# Fitting a nanobody to a basic helical site on ribosomal protein bS20

A helical surface rich in arginine poses an awkward chemical problem: its long, flexible side chains end in positive charges that are costly to bury without a partner. The target here, small ribosomal subunit protein bS20 from an Acidobacteriota bacterium, presented such a surface to a nanobody. All structures and binding outcomes below were computed, and none was measured.

Target sequence: MATHKSAIKQNRQDTKRRLANRRHKTRVRTAVRATRAAIAAGDAEKAAGLMGPTISLLDRASKTSALHDNTVGRTKSRLQRAYNKLASK

Starting nanobody: QVQLQESGGGLVQAGGSLRLSCAASGITYDIEYMAWYRQTPGKQRERIAIIYDDGLTFYVDSVKGRFTISRDDAKNTMYLQMNSLIPEDTAVYYCNLVLDLGSSSEDFWGRGTQVTVSS

Co-folded model of the target and the binder:
């Protein structure tokens, strides 16, 4: 069974994990919002530059379990469709 | 069947305010975003404000600081508060709704409401 020291160490590791996930979610949210802003403004060149890095952050968030696979998939699909619509103008 | 009903348009003096509403019904898919467009005769329809499902908003420069888009998710209703109106804001205003169908999306449009700003 866990000792007092083992319980304290596990609590610290759980806290680190929760903080890391929150930071990653924030980084993803910021990137998604910047990409959406470029698309909404009709700035195809800026949007094109943001798509790659933003997709990479979303894929990493799925790998690290900071975001669920379904959430990542939905967000990627929505961004790609919006970008394709802008780029085909 | 998805239906969009705009209301709140009309005639207003320059410097005045109007609040447009767009009530949405028959929605069976997730809303990706809602937007307001406006159109004057002989010109293409212009998107002036957009609100995403997470509350993120964007405005074109000509209305930024004067117009505010908002939504009430419980009522599936979107609003456009228009302050400090000028004659150049005269147009037919259209509600736009975009639904996420999974691998695709679908646009829906209201019939429009006339806003006329007199000098």
């Amino acid at each position: 069974m866990a000792t007092h020291k083992s319980a304290i160490k596990q609590n610290r590791q759980d806290t680190k994990r929760r903080l890391a996930n929150r930071r990653h979610k924030t980084r993803v949210r910021t990137a998604v919002r910047a990409t959406r802003a470029a698309i909404a403004a009709g700035d195809a060149e800026k949007a094109a530059g943001l798509m790659g890095p933003t997709i990479s952050l979303l894929d990493r968030a799925s790998k690290t379990s900071a975001l669920h696979d379904n959430t990542v998939g939905r967000t990627k699909s929505r961004l790609q469709r919006a970008y394709n619509k802008l780029a085909s103008k | 069947q998805v239906q969009l009903q705009e209301s709140g348009g009309g005639l207003v003096q320059a410097g005045g305010s109007l609040r447009l509403s767009c009530a949405a019904s028959g929605i069976t898919y997730d809303i990706e975003y809602m937007a307001w467009y406006r159109q004057t005769p002989g010109k293409q329809r212009e998107r002036i404000a957009i609100i995403y499902d997470d509350g993120l908003t964007f405005y074109v420069d000509s209305v930024k600081g004067r117009f505010t888009i908002s939504r009430d998710d419980a009522k599936n209703t979107m609003y456009l508060q228009m302050n400090s109106l000028i004659p150049e804001d005269t147009a037919v205003y259209y509600c736009n709704l975009v639904l996420d169908l999974g691998s695709s999306s679908e646009d829906f449009w209201g019939r429009g409401t006339q806003v006329t700003v007199s000098s």

Numbering is sequential along each chain and follows no antibody scheme. In the starting model, the binder's CDR2 loop covered target R33, R36, A37 and A40, while acidic residues from all three CDRs paired with target R78, R81 and K85.

## 1. F to L at position 58

Binder F58, in CDR2, rested against target A37 and A40. The L58 form was predicted to grip the target more tightly and became the best design so far. Leucine packed against target R36 and A37, while binder R47 lost its hydrogen bond to the target A40 backbone. A better fit of the smaller side chain may have outweighed that loss.

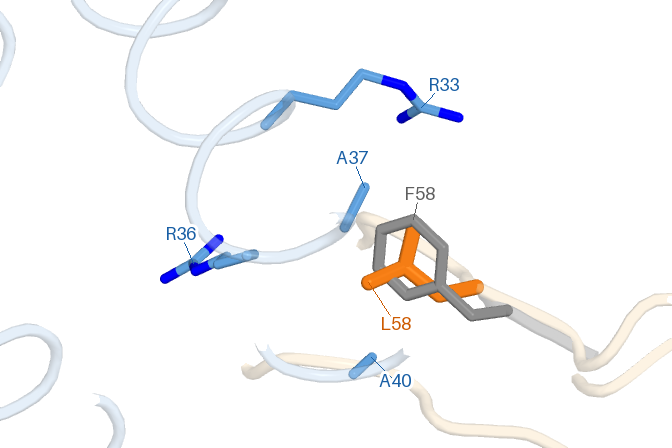
F to L at position 58 near target R33, R36, A37 and A40, with the old side chain gray, the new one orange and target residues blue. The close-ups each come from a single predicted structure, whose polar contacts are dashed; only those that persist from model to model count as bonds in the text.

## 2. Y to E at position 52, L to E at 56, S to Y at 105

Binder Y52 lay against target R36, L56 against R33 and R36, and S105 grazed R81. With these mutations applied, predicted binding was greatly reduced. The variant had no reliable pose, and the damage could not be assigned to any one mutation.

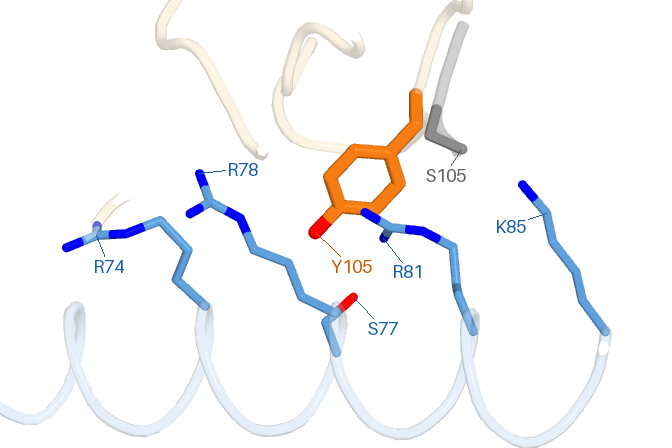
S to Y at position 105, overlaid on the earlier pose, near target R78, R81 and K85.

## 3. T to S at position 57, D to Y at 100, S to R at 105

Binder D100 formed salt bridges with target R78 and R81, whereas T57 and S105 only brushed R33 and R81, respectively. The combination seemed to hurt predicted binding badly. No dependable pose emerged. Losing the D100 charge was a plausible cause, though this variant did not isolate it.

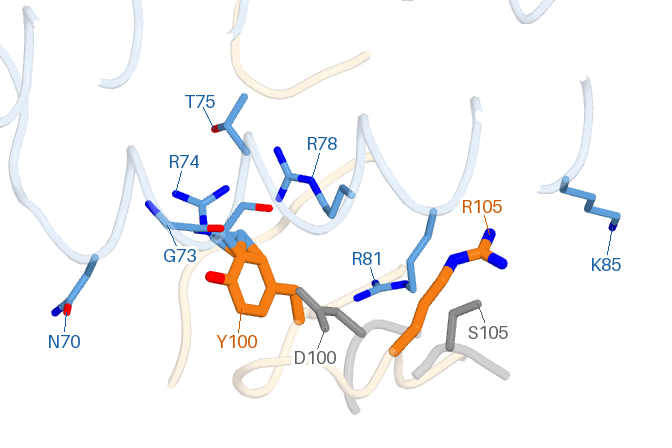
D to Y at position 100 and S to R at 105, near target R74, R78, R81 and K85.

## 4. L to D at position 56

Binder L56 packed against target R33 and R36. The D56 form was predicted to grip far less tightly, so leucine stayed. The variant could not be placed with confidence, leaving it unexplained why an acid beside two arginines fared so poorly in this background.

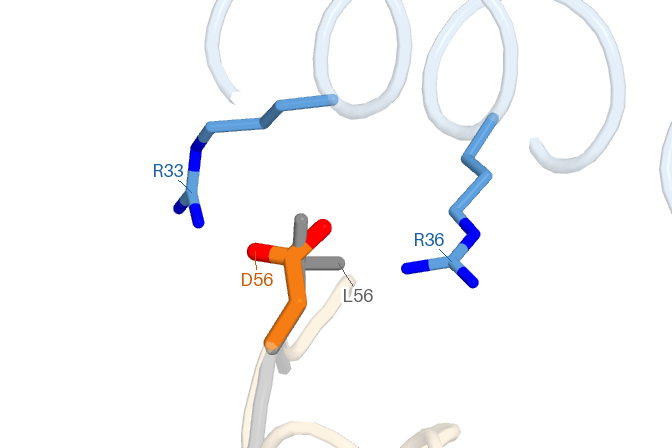
L to D at position 56, overlaid on the earlier pose, beside target R33 and R36.

## 5. Y to G at position 29

Binder Y29, in CDR1, made no lasting contact with the target. With glycine in its place, predicted binding was enhanced, and the mutation was carried forward. G29 made no steady contact either, so the contacts did not explain the gain. Glycine may have let the loop settle differently.

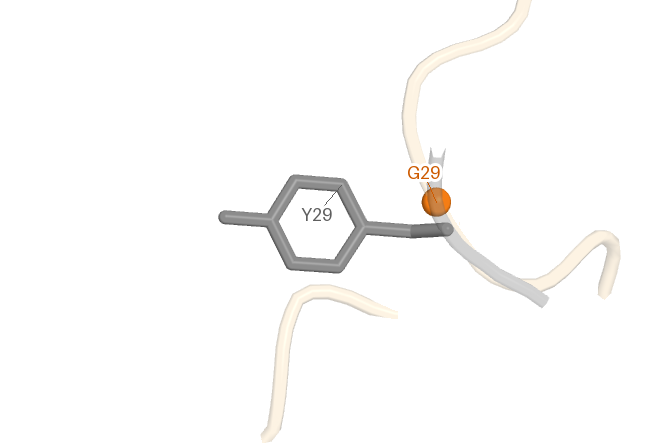
Y to G at position 29, with no target residue close enough to draw.

## 6. S to V at position 105

Binder S105, in CDR3, only grazed target R81. Valine seemed to hurt modelled binding severely. No reliable pose remained. So faint a contact could hardly explain this, but a branched, nonpolar side chain may have disturbed the loop.

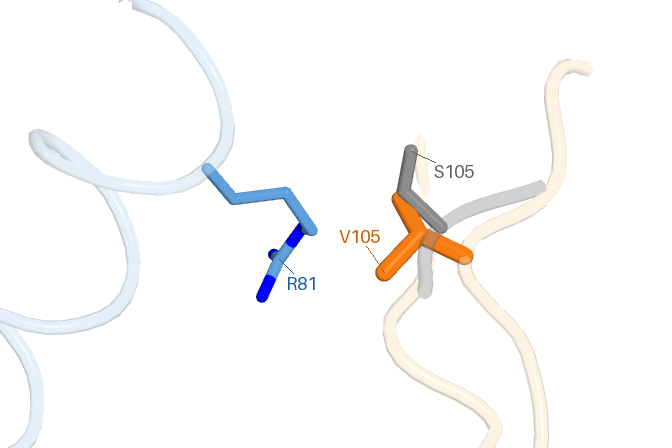
S to V at position 105, overlaid on the earlier pose, near target R81.

## 7. D to Q at position 54

Binder D54 formed a salt bridge with target R36 in the best design so far. The Q54 form was predicted to hold the target far more weakly. It had no convincing pose. Glutamine can form hydrogen bonds but is neutral, which suggested that the charge mattered.

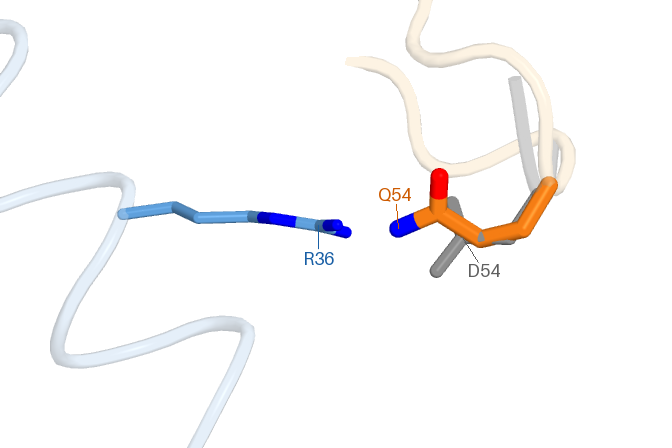
D to Q at position 54, overlaid on the earlier pose, beside target R36.

## 8. S to N at position 104

Binder S104 made only glancing contact with target R81. With asparagine there, predicted binding was about maintained, and the best design so far stood. N104 touched R81 just as lightly, consistent with a mild polar exchange at the edge of the interface.

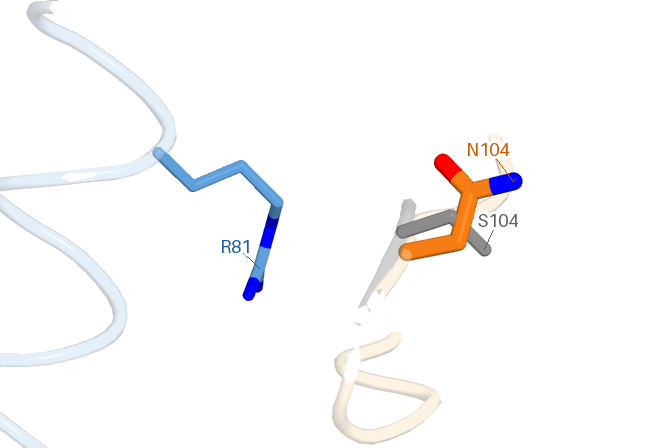
S to N at position 104, near target R81.

## 9. S to R at position 103

Binder S103 also just brushed target R81. Arginine seemed to make little difference to predicted binding, and the variant was not adopted. R103 stayed in marginal contact, perhaps keeping its charge in solvent and away from the basic surface.

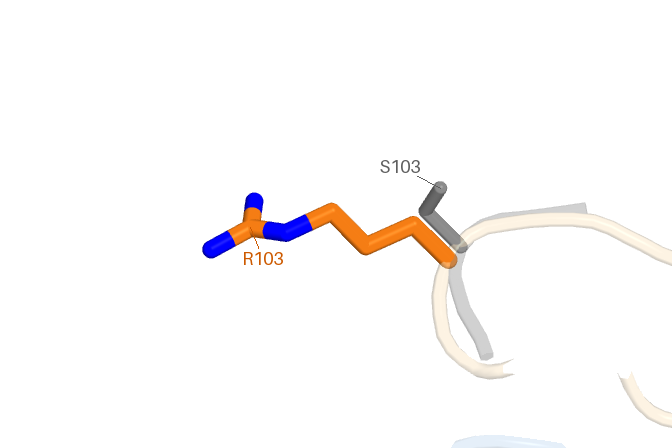
S to R at position 103, with no target residue close enough to draw.

## 10. D to S at position 53, L to E at 56, L to T at 101

Binder D53 formed a salt bridge with target R78, L56 lay against R33 and R36, and L101 had no steady partner. This form was predicted to grip far less tightly. No trustworthy pose was found. Removing the D53 charge may have contributed, but E56 had also appeared in variant 2, and the effects could not be separated.

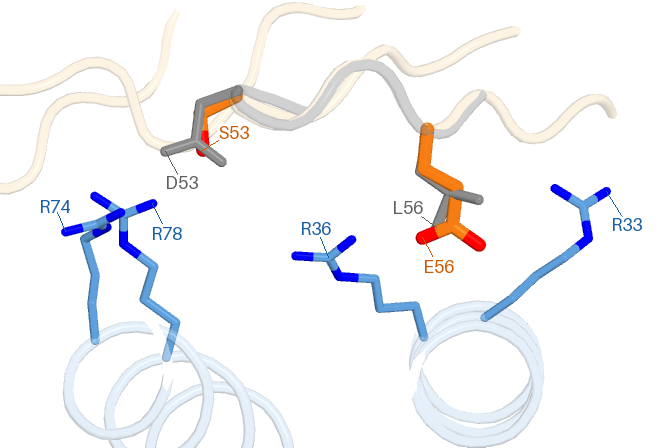
L to E at position 56 and D to S at 53, overlaid on the earlier pose, with target R33, R36, R74 and R78.

## 11. S to D at position 105

Binder S105 sat at the fringe of target R81. With aspartate substituted, computed binding was reduced, so serine stayed. D105 did gain a salt bridge with target K85, but an exposed ion pair may have been worth less than whatever serine did for the loop.

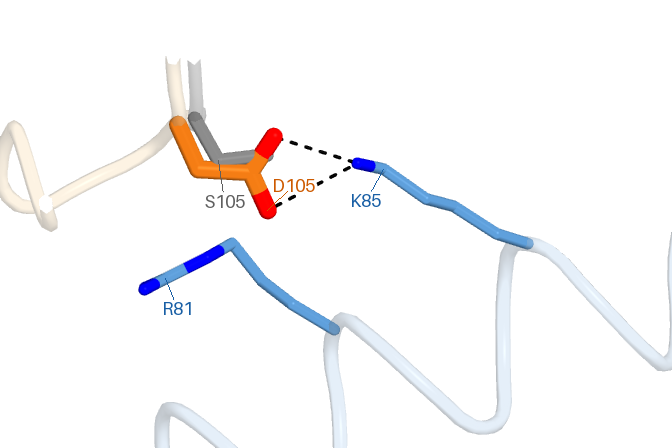
S to D at position 105, near target R81 and K85.

## 12. I to Q at position 31, Y to F at 52, S to D at 104

Binder Y52 packed against target R36, while I31 and S104 skimmed R78 and R81, respectively. Together the mutations seemed to hurt predicted binding. The new residues kept those contacts, but a backbone hydrogen bond from binder T57 to target R33 disappeared. That hinted at a small CDR2 rearrangement, not traceable to a single mutation.

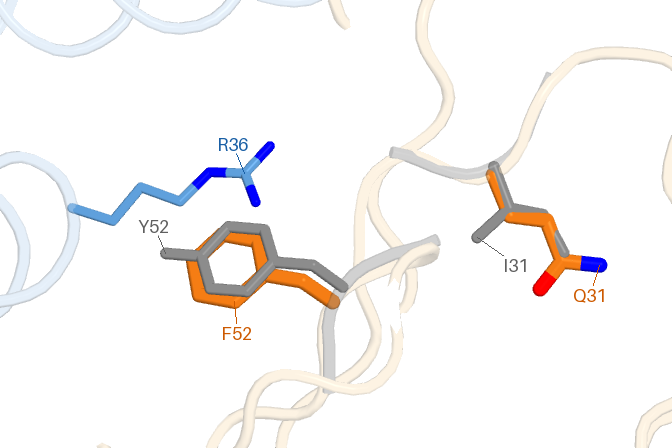
Y to F at position 52 and I to Q at 31, with target R36.

## 13. D to Y at position 54

Binder D54 paired its charge with target R36. The Y54 form was predicted to bind much more weakly. Like the glutamine variant, it lacked a reliable pose. Two different neutral replacements had now failed, strengthening the case for a small acid here.

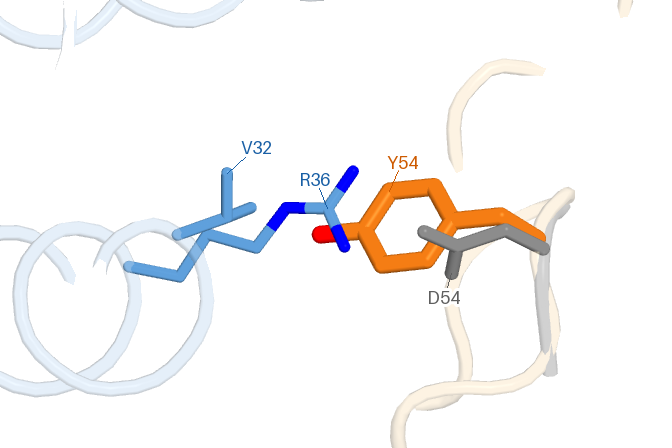
D to Y at position 54, overlaid on the earlier pose, near target V32 and R36.

## 14. D to S at position 100

Binder D100 packed against target R78 and formed salt bridges with both R78 and R81. With serine there, predicted binding fell sharply. S100 offered only a hydrogen bond to R78, and the backbone hydrogen bonds from binder T57 to target R33 and binder G102 to target R81 were lost. The carboxylate probably anchored the wider interface.

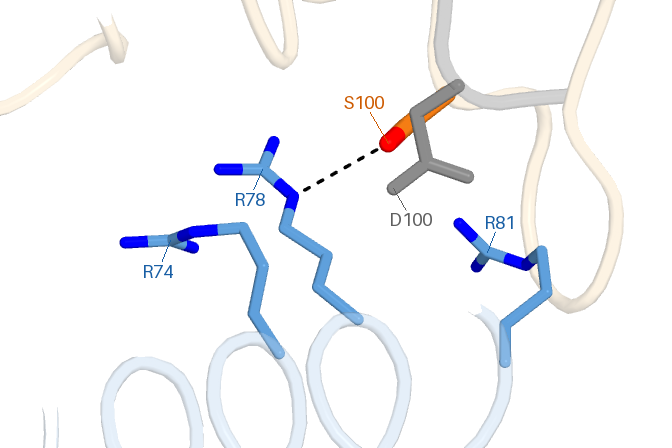
D to S at position 100, with target R74, R78 and R81.

## 15. E to D at position 32, D to S at 54, D to E at 100

Binder E32 lay against target R78 and paired with R81, D54 paired with R36, and D100 bridged R78 and R81. These mutations seemed to hurt modelled binding greatly. The variant had no dependable pose. Given the earlier results at position 54, losing that acid could have sufficed, so the effect of resizing the other two remained unknown.

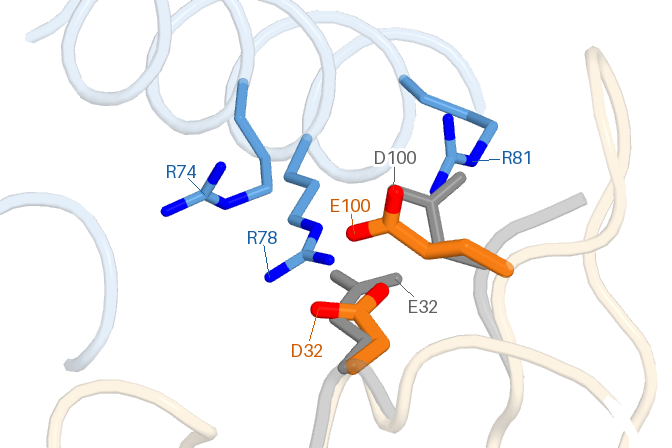
E to D at position 32 and D to E at 100, overlaid on the earlier pose, with target R74, R78 and R81.

## 16. L to I at position 56

Binder L56 rested on target R33 and R36. The I56 form was predicted to grip more tightly and became the best design so far. Isoleucine packed against target R29 and R33 instead. Branching closer to the backbone may have suited the aliphatic stems of those arginines.

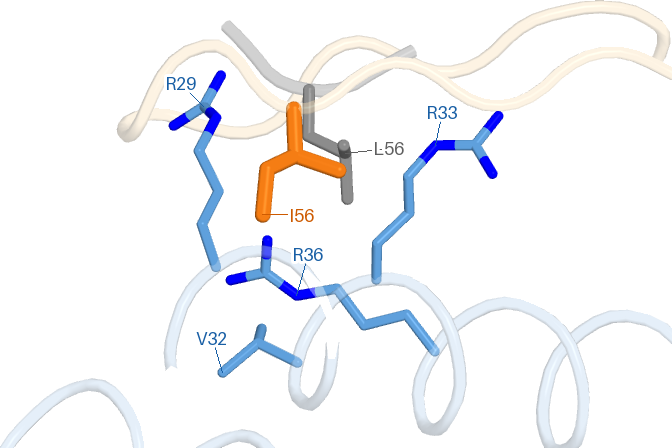
L to I at position 56, with target R29, V32, R33 and R36.

## 17. I to D at position 56, S to R at 103, S to N at 104

Binder I56 packed against target R29 and R33, while S103 and S104 grazed R81. With these mutations applied, predicted binding was enhanced, and all three were kept. D56 lay against target R33 and formed salt bridges with R33 and R36, whereas R103 and N104 remained peripheral.

The new ion pairs were a plausible source of the gain, but D56 alone had done very badly in variant 4, and the other two mutations had each been neutral. Its value therefore seemed to depend on binder G29, R103, N104 or some combination, in a way the contacts did not reveal.

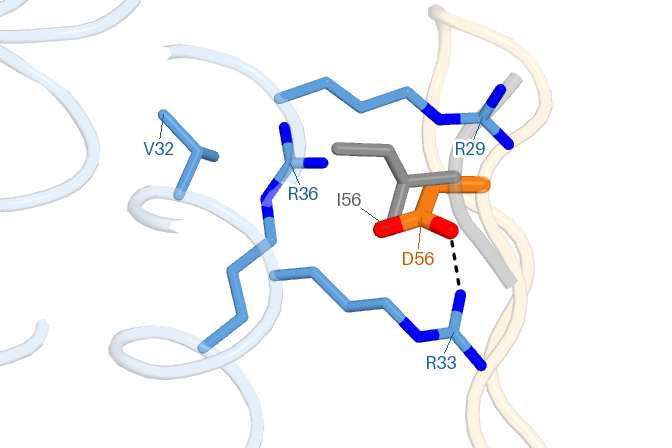
I to D at position 56, with target R29, V32, R33 and R36.

## 18. S to G at position 105

Binder S105 now lightly touched target R81 and K85. Glycine seemed to hurt predicted binding severely and was not kept. G105 still brushed R81, but the binder shifted on the target. Together with the valine and aspartate results, this suggested that serine helped to shape CDR3.

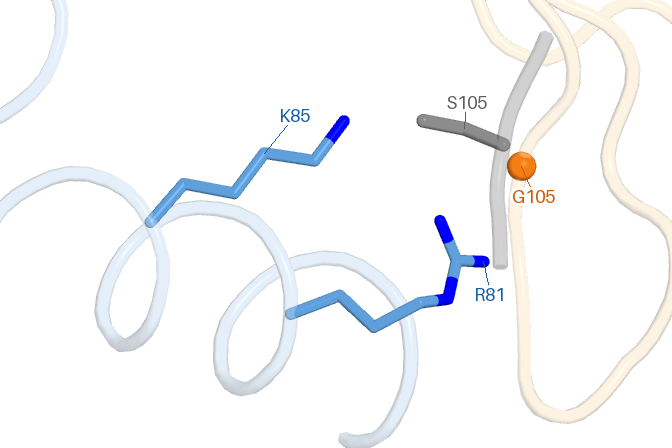
S to G at position 105, near target R81 and K85.

## The resulting design and what the target favored

Variant 17 was the best overall, carrying Y to G at position 29, L to D at 56, F to L at 58, S to R at 103 and S to N at 104. It was predicted to bind far better than the starting nanobody, although confidence in its modelled interface was only moderate.

Final nanobody: QVQLQESGGGLVQAGGSLRLSCAASGITGDIEYMAWYRQTPGKQRERIAIIYDDGDTLYVDSVKGRFTISRDDAKNTMYLQMNSLIPEDTAVYYCNLVLDLGRNSEDFWGRGTQVTVSS

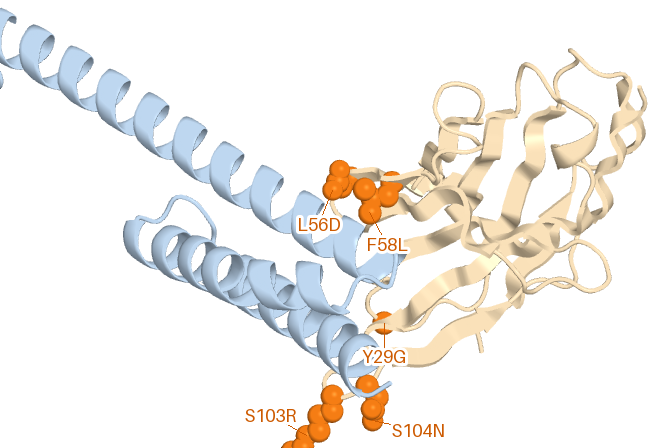
The final complex, with the target pale blue, the binder pale orange and side chains that differ from the start as orange spheres.

The predictions favored well-placed acids facing two groups of target arginines. The evidence was strongest for binder D54 against target R36 and binder D100 between target R78 and R81. Binder E32 and D53 also paired with that second group, but neither was mutated alone. Around these charges, the favored design packed an aromatic Y52 and an aliphatic L58 against the target helix bearing R36, with backbone hydrogen bonds from binder T57 and G102. At position 56, isoleucine improved on leucine, while aspartate was favored only in the final background.

The predictions argued against neutral residues at binder positions 54 and 100, and against replacing S105, despite its faint contacts. Positions 103 and 104 were more forgiving, accepting arginine and asparagine, and glycine was preferred to tyrosine at 29. Adding acids simply because the target was basic was not favored: even a new salt bridge could accompany weaker predicted binding.